An aspartate on one of the target's strands lies where both antibody chains converge, in a largely acidic site that spans strands, loops and a helix. The target is a Bacillota protein containing an MpsC domain (Na+-translocating membrane potential-generating system), and the binder is an antibody Fv. All structures and binding outcomes here are predicted, not measured.

Target sequence: MTKERMNAIRIIDELIAYFFAQQITDINIDLDYGLSQTEISVQGPCKEEPADLDQLEDVLNSERQEELEEYYSSLLGENRNYHELNLLGALVDGADITFDNQQLSITVYRKRS

Starting Fv: VH: EVQLLESGGDLIQPGGSLRLSCAASGVTVRYNYMSWVRQAPGKGLEWVSIITRKGGIYYADSVKGRFTISRDNSKNTLYLQMHSLRAEDTAVYYCARFLYKNGMDVWGKGTTVTVSS VL: DIVMTQSPSFLSASVGDRVTITCRASQGIKKHLAWYQQKPGKAPKLLIQAASILRSGVPSRFSGSGSGTEFTLTISSLQPEDFATYYCQQVNTLVLTFGQGTKVEIK

Backbone model:
């Protein structure tokens, strides 16, 4: 089990880091650690649409690759912003991203095998 | 509370024009991919058009040149302007929010367009 | 345009049956496939995204699988409320084509 729990923790860590980078400090986190899939939802107030929203959608909805997942999970970060997005993309199977009513909401999914 | 409410459906003669509206609440039209989907009586779903967050526009081949999707961000409303209507355009027209690469998670209840002599 | 072909178009089944619906894409769409349920007189409801990810509140008897060009929706034990029409949709491109639908009826 410990690998999948560690991955859930890393996903939450990276999502919180993204929210802090957007200057969002009032953060709600919901983790549903199910048998067949993990769902992590993070929301917070956000005054302006994040400039990188389209990039984030593309990265988080790309095909998950197990080889890159292991590589990024162990890597030394040299470019923190790009490293963090690539790590998150390697760990999740998809994401719903919305920005409505001055609230940023990111829900990510990770399928269990 | 998320809601999409279509209006403007009517009975109209072939060759006529009609504008459909979709009033949104809880979904900000400016920040979302918004789409029209139609369903003819007794038939399947047919995607019609989409406008992206940045204003990119795509149409089904069956409606290109006759239909125009647009939005009014100040009214939080999506539109479908229809011209040169044909009998085969008869359908319930749904407004939907599209989650990029994932699917249409919010739908209106539809508005009915009937094109008949 | 990417053509989505569902099979079967029509299916008659009993409560408790295992039901499988297939969807084929005319070209590769990776995992970018959605499944919808529609009951008469109602708007469609998104059940599954990314080929296999269940939407919140969707019963666990529903499952999806596949990648590339071939996809399946499975209902492990059909319930009375599952009699509906099911649609797949490719969402890899912004020309968001649907399959023709599969109507599931009570035997």
């Amino acid at each position: 089990m410990t690998k999948e729990r560690m991955n859930a923790i890393r996903i939450i860590d990276e999502l919180i880091a993204y929210f802090f980078a957007q200057q969002i400090t009032d953060i709600n986190i919901d983790l549903d650690y199910g048998l067949s899939q993990t769902e992590i939802s993070v929301q917070g107030p956000c005054k302006e649409e994040p400039a990188d929203l389209d990039q984030l959608e593309d990265v988080l909805n790309s095909e998950r690759q197990e080889e890159l997942e292991e590589y990024y999970s162990s890597l030394l970060g040299e470019n923190r912003n790009y490293h963090e997005l690539n790590l998150l993309g390697a760990l999740v199977d998809g994401a719903d991203i919305t920005f409505d009513n001055q609230q940023l909401s990111i829900t990510v999914y990770r399928k269990r095998s | 509370e998320v809601q999409l409410l279509e209006s403007g459906g009517d009975l109209i003669q072939p060759g006529g024009s009609l504008r459909l509206s979709c009033a949104a609440s809880g979904v900000t039209v400016r920040y979302n991919y918004m789409s029209w989907v139609r369903q003819a009586p007794g038939k399947g779903l047919e995607w019609v058009s989409i406008i992206t967050r940045k204003g990119g526009i795509y149409y089904a081949d069956s409606v290109k040149g006759r239909f125009t999707i647009s939005r009014d961000n100040s009214k939080n409303t999506l539109y479908l302007q229809m011209h040169s209507l044909r009998a085969e355009d008869t359908a319930v027209y749904y407004c939907a929010r599209f989650l990029y690469k994932n699917g249409m998670d919010v739908w209106g209840k539809g508005t009915t367009v009937t094109v008949s002599s | 345009d990417i053509v989505m072909t569902q099979s079967p178009s029509f299916l008659s089944a009993s409560v408790g049956d295992r039901v499988t619906i297939t969807c084929r894409a005319s070209q590769g769409i990776k995992k970018h496939l959605a499944w919808y349920q529609q009951k008469p007189g109602k708007a469609p409801k998104l059940l599954i995204q990314a080929a296999s990810i269940l939407r919140s509140g969707v019963p666990s008897r529903f499952s999806g699988s596949g990648s590339g060009t071939e996809f399946t929706l499975t209902i492990s034990s059909l319930q009375p409320e599952d009699f509906a029409t099911y649609y797949c949709q490719q969402v890899n491109t912004l020309v968001l084509t649907f399959g023709q639908g599969t109507k599931v009826e009570i035997k």

Numbering is sequential along each chain. H: and L: mark the binder's heavy and light chains; unprefixed residues, such as that aspartate, Asp96, are the target's. Each mutant is built on and compared with the incumbent, the best design so far.

## Mutant 1

When you put H:Arg53Asn into the binder, predicted affinity falls sharply. The CDR-H2 arginine rests against Leu53 and forms salt bridges with Asp54 and Glu57 on the helix. Short, neutral asparagine cannot form those bridges, which may explain why the mutant finds no reliable binding position.

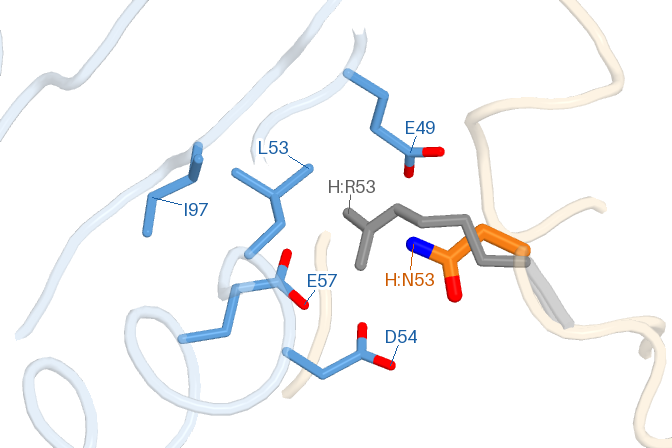
H:Arg53Asn overlaid on the incumbent's pose near Leu53, Asp54 and Glu57, with the old side chain gray, the new one orange and target residues blue. These views use one predicted model apiece and draw its polar contacts as dashes; the text counts only contacts that most of the models share.

## Mutant 2

Introduced into this binder, L:Ser52Lys has little effect on predicted binding. The CDR-L2 serine only grazes Gln37 and Lys111. Lysine forms a salt bridge with Asp93, leans on Lys111 and hydrogen-bonds to it through its own backbone. These additions bring no clear gain, and the incumbent stays.

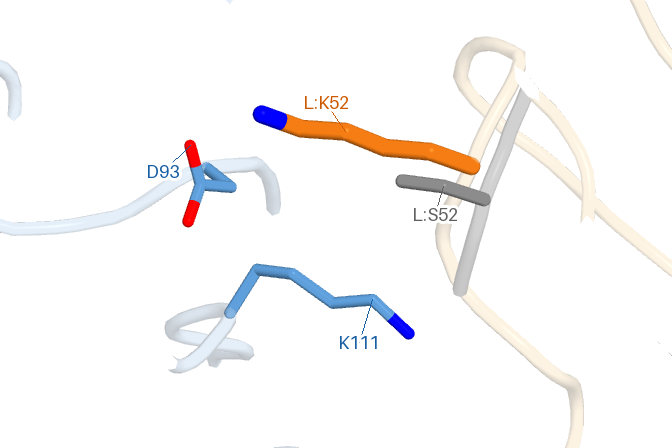
L:Ser52Lys beside Asp93 and Lys111.

## Mutant 3

The L:Leu54Tyr variant is predicted to bind better. Leucine in CDR-L2 hardly reaches Gln37, whereas tyrosine packs against it, adds a backbone hydrogen bond to it and hydrogen-bonds to Ser36. L:Ile53 also settles against Asp93. A ring with a polar tip seems to suit this polar edge, and the mutant becomes the incumbent.

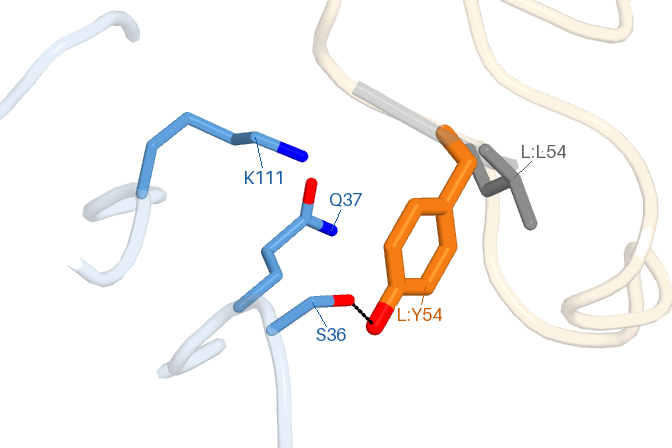
L:Leu54Tyr with Ser36, Gln37 and Lys111.

## Mutant 4

With H:Thr28Asp in the binder, predicted affinity rises. This CDR-H1 position keeps its backbone hydrogen bond to Asp100, and the aspartate adds packing there and a hydrogen bond to the Asn101 backbone. The gains apparently outweigh having two negative charges close together. The change is carried forward.

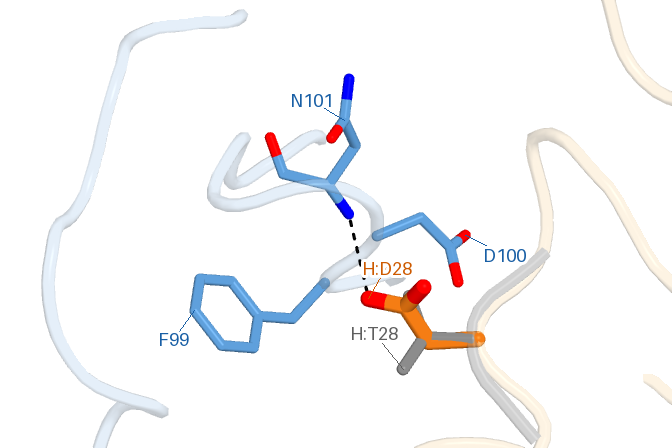
H:Thr28Asp beside Phe99, Asp100 and Asn101.

## Mutant 5

Together, H:Gly26Arg + H:Tyr31His + H:Leu99Ser impair predicted binding. The arginine only skims Asp100 and Asn101. Histidine retains tyrosine's packing on Glu49 and Phe99 and adds a hydrogen bond to Glu49, while serine trades leucine's packing on Asp96 for a hydrogen bond. Lost nonpolar contact may outweigh the new bonds, but no single change can be blamed.

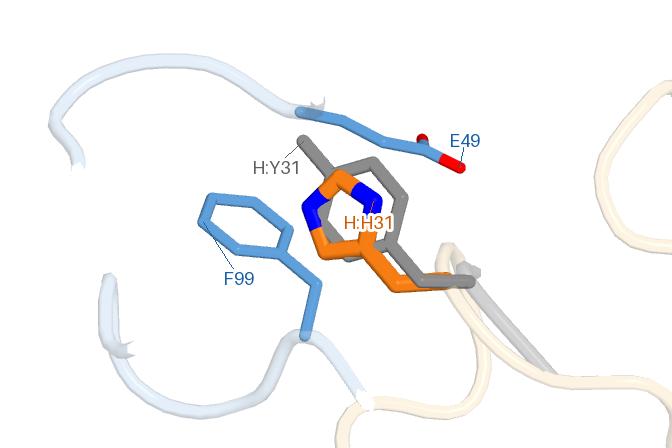
H:Tyr31His against Glu49 and Phe99.

## Mutant 6

The H:Asp28Glu + H:Asn32Ala + L:Ile53Ala variant is expected to bind far less well. Glutamate preserves aspartate's hydrogen bonds, but H:Ala32 gives up the bond to Asp100, and H:Arg97 loses its salt bridge to that residue. L:Ala53 still touches Tyr109 but no longer Asp93 or Lys111. The two alanines are the likelier culprits, though neither is tested alone.

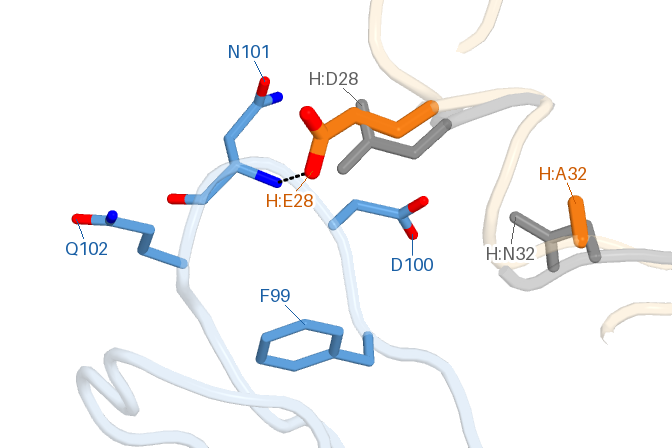
H:Asp28Glu and H:Asn32Ala near Phe99, Asp100 and Asn101.

## Mutant 7

When you put in H:Arg97Phe + L:His32Ser + L:Ile53Met, predicted affinity drops steeply, and no dependable complex emerges. Phenylalanine cannot replace the CDR-H3 arginine's salt bridge to Asp100, a plausible cause. However, the slight contact of L:His32 with Asn61 and the packing of L:Ile53 are altered too.

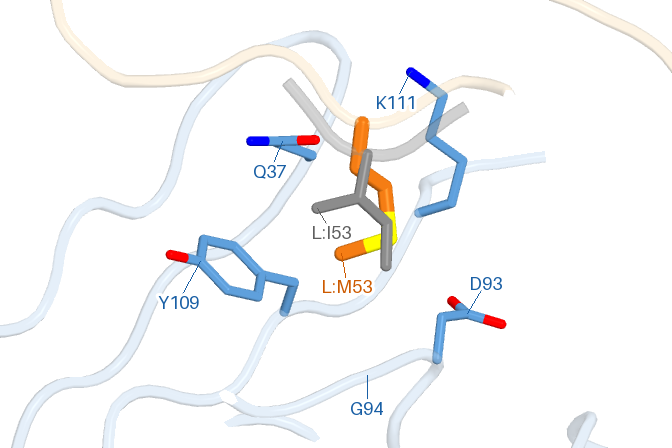
L:Ile53Met near Asp93, Tyr109 and Lys111.

## Mutant 8

In this binder, H:Gly26Tyr leaves predicted binding about the same. Glycine brushes Asp100, and the much larger tyrosine merely brushes Asp100 and Asn101, suggesting a position on the fringe of the interface. The change is not kept.

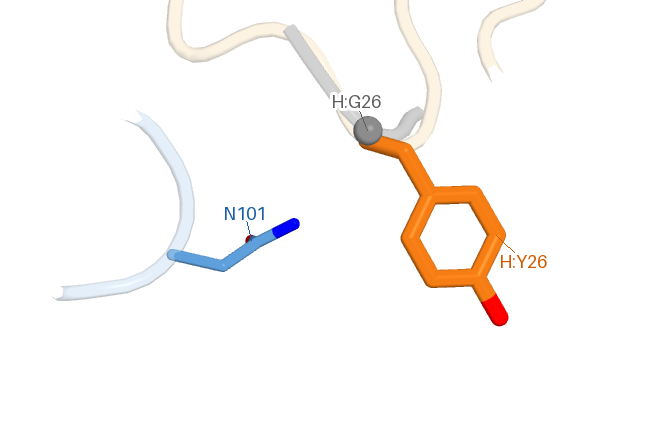
H:Gly26Tyr near Asn101.

## Mutant 9

The H:Asn32Gln + H:Asn102Asp + L:His32Pro variant is predicted to bind much less well, and its placement on the target is uncertain. In the incumbent, H:Asn32 hydrogen-bonds to Asp100, and H:Asn102 to Asp96 and the Ala95 backbone. Glutamine may be too long, aspartate may repel Asp96, and proline may distort CDR-L1 near Asn61; these effects cannot be separated.

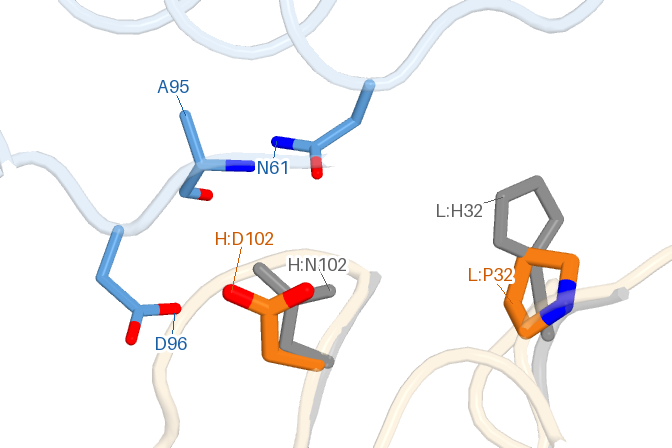
H:Asn102Asp and L:His32Pro overlaid on the incumbent's pose near Asn61, Ala95 and Asp96.

## Mutant 10

With H:Arg53Gly, predicted affinity plunges. Removing the side chain leaves nothing at this position to meet Leu53, Asp54 or Glu57, and no convincing pose remains. As with asparagine, lost charge and reach are the likely reason.

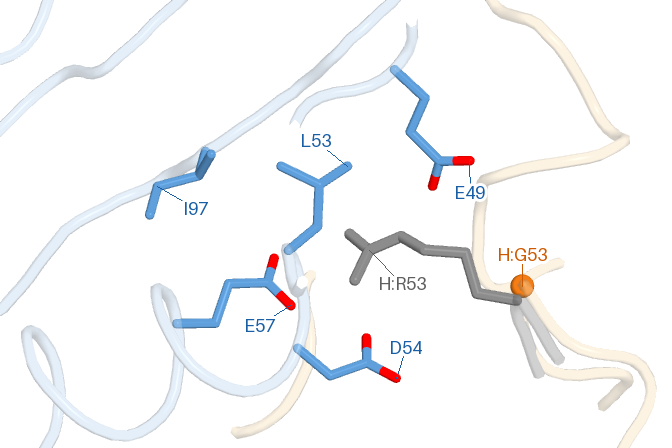
H:Arg53Gly overlaid on the incumbent's pose near Leu53, Asp54 and Glu57.

## Mutant 11

Introducing H:Leu99Ile + L:Tyr54His + L:Ser56Gly severely impairs predicted binding. Isoleucine still packs against Asp96. Histidine keeps the Gln37 contacts but loses the hydrogen bond to Ser36, and glycine drops a faint contact with Glu39. L:Ile53 also leaves Asp93, and H:Arg53 leaves Leu53. Part of what L:Tyr54 brought is undone, though these modest losses do not fully explain so large a fall.

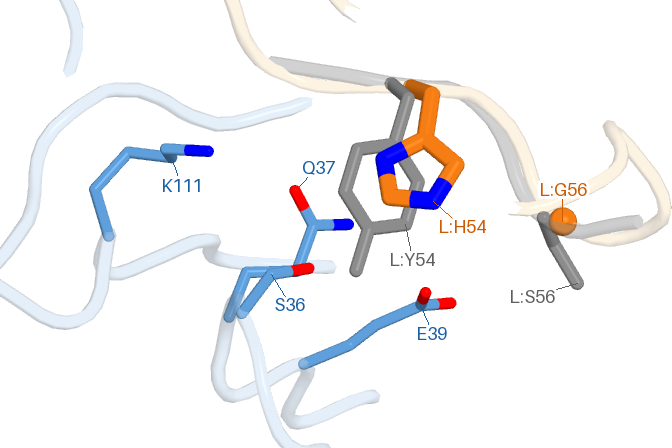
L:Tyr54His and L:Ser56Gly near Ser36, Gln37 and Glu39.

## Mutant 12

The H:Asn102Ala + L:Lys31Asn + L:Ser52Phe variant is expected to bind better. Alanine surrenders the hydrogen bonds to Ala95 and Asp96. L:Asn31 loses lysine's bond to the Asp93 backbone, but keeps the backbone bond to Glu63 and packs against it. Phenylalanine replaces serine's backbone bond to Lys111 with packing on Asp93 and Lys111.

Elsewhere, H:Arg53 exchanges its Leu53 contact for a hydrogen bond to the Ile97 backbone, L:His32 bonds to the Asn61 backbone, and L:Gln49 packs on Tyr109. A better overall fit may offset the lost bonds, but the credit belongs to the set. All three changes enter the incumbent.

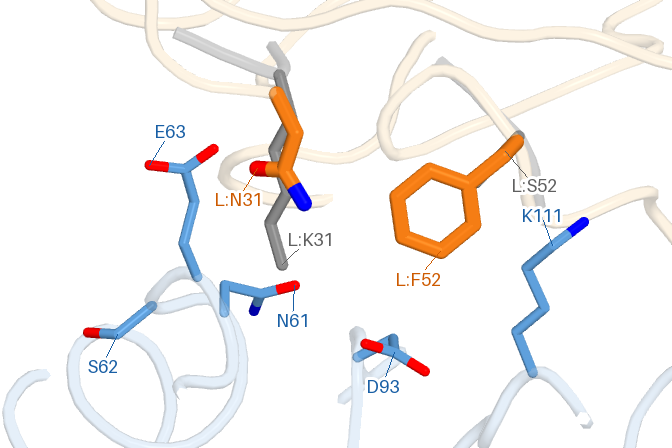
L:Lys31Asn and L:Ser52Phe with Glu63, Asp93 and Lys111.

## Mutant 13

When you put H:Arg53Asn into this newer incumbent, predicted affinity again falls sharply, with no trustworthy pose. Here the arginine holds the Ile97 backbone as well as Asp54 and Glu57, and the improvements elsewhere apparently cannot cover for its loss.

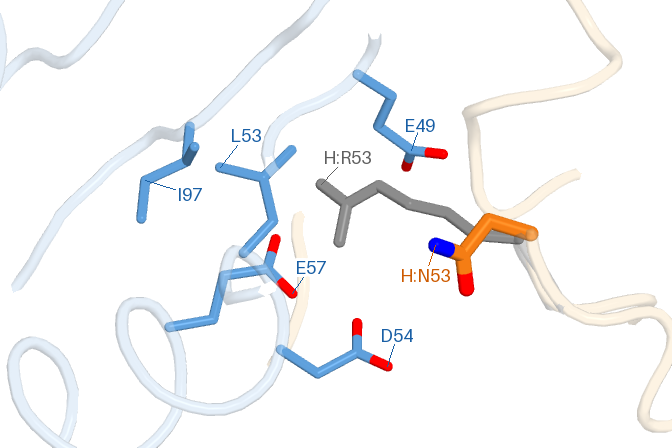
H:Arg53Asn overlaid on the incumbent's pose near Asp54, Glu57 and Ile97.

## Mutant 14

In the same background, H:Arg53Tyr greatly impairs predicted binding and leaves the complex poorly defined. Tyrosine offers bulk and a hydrogen-bond donor, but no charge for Asp54 and Glu57. Size alone seems insufficient here.

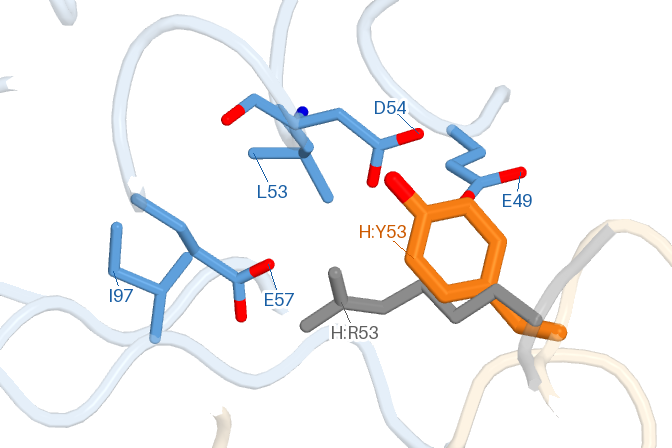
H:Arg53Tyr overlaid on the incumbent's pose near Asp54, Glu57 and Ile97.

## Mutant 15

The L:Ile53Phe variant is predicted to bind less well. The ring retains isoleucine's contacts with Asp93, Tyr109 and Lys111 and extends to Gln37 and Arg110. However, L:Phe52 comes off Asp93, and L:Asn31 loses its hold on Glu63. The added bulk probably shifts the light chain away from contacts it already has.

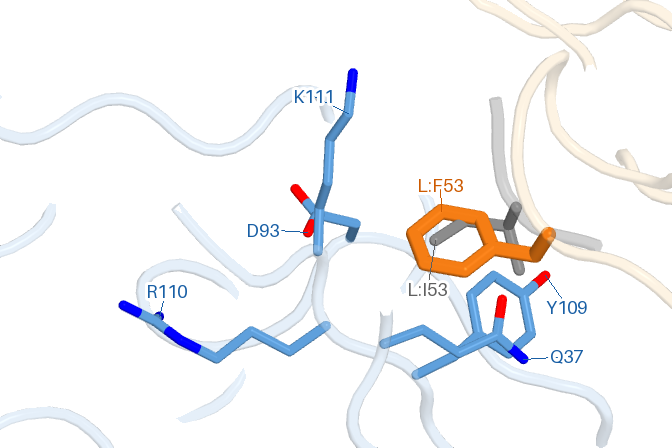
L:Ile53Phe among Gln37, Asp93, Tyr109, Arg110 and Lys111.

## Mutant 16

With H:Tyr31Leu + H:Tyr33Phe + H:Tyr100Trp, predicted affinity falls a long way. Leucine keeps Phe99 but loses Glu49. H:Tyr33 grazes Asp54 and Glu57, phenylalanine only the latter. Tryptophan still packs on Glu57 and hydrogen-bonds to Asp58, but no longer packs against Asp58. H:Arg53 also loses its bond to Ile97. Several small losses may add up to a poorer fit.

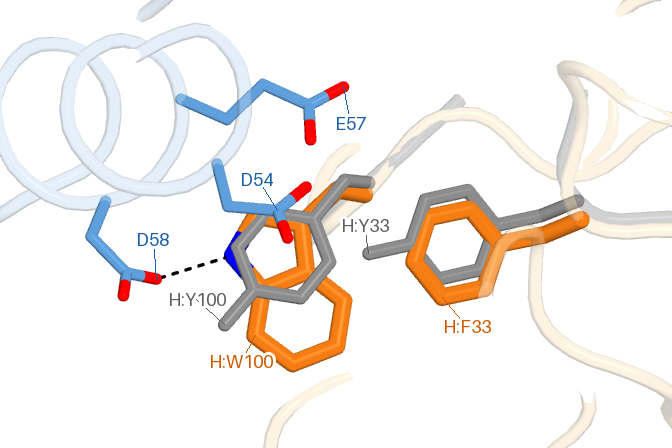
H:Tyr100Trp and H:Tyr33Phe beside Asp54, Glu57 and Asp58.

## What the predictions favor

The best design is mutant 12, carrying H:Thr28Asp + H:Asn102Ala + L:Lys31Asn + L:Ser52Phe + L:Leu54Tyr. Its interface is modelled with confidence, and it is predicted to bind far better than the start.

Final Fv: VH: EVQLLESGGDLIQPGGSLRLSCAASGVDVRYNYMSWVRQAPGKGLEWVSIITRKGGIYYADSVKGRFTISRDNSKNTLYLQMHSLRAEDTAVYYCARFLYKAGMDVWGKGTTVTVSS VL: DIVMTQSPSFLSASVGDRVTITCRASQGIKNHLAWYQQKPGKAPKLLIQAAFIYRSGVPSRFSGSGSGTEFTLTISSLQPEDFATYYCQQVNTLVLTFGQGTKVEIK

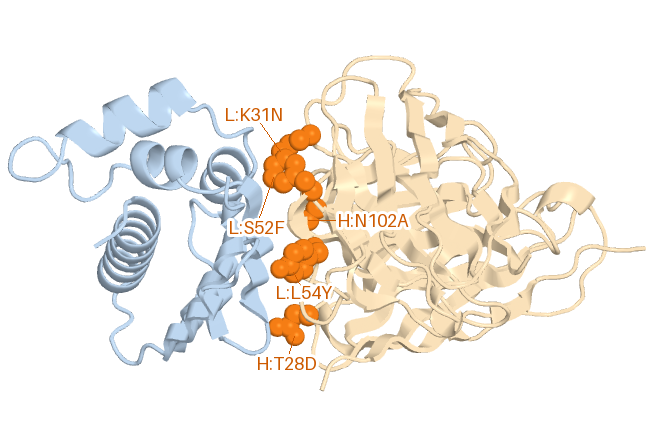
The final complex, with the target pale blue, the binder pale orange and side chains that differ from the start as orange spheres.

Above all, the predictions favor arginine at H:53, facing Asp54 and Glu57. Other acids are met by H:Lys54 (Asp54), L:Arg55 (Asp96), and H:Arg97 with H:Asn32 (Asp100), while H:Tyr31 covers Glu49 and Phe99 and H:Tyr100 lies against the helix. These are worth keeping, though none is tested alone.

Along the strands, the predictions favor tyrosine at L:54 and medium-sized isoleucine at L:53, with phenylalanine at L:52 supported only as part of a set. At H:28, aspartate reaching the Asn101 backbone is preferred to threonine despite the nearby acid.

Avoid neutral replacements at H:53 and a ring at L:53, and be wary of stripping the partners of Asp100. Neither bulk at H:26 nor an extra salt bridge from L:52 brings a predicted gain, so new contacts are best judged alongside their effect on the rest of the interface.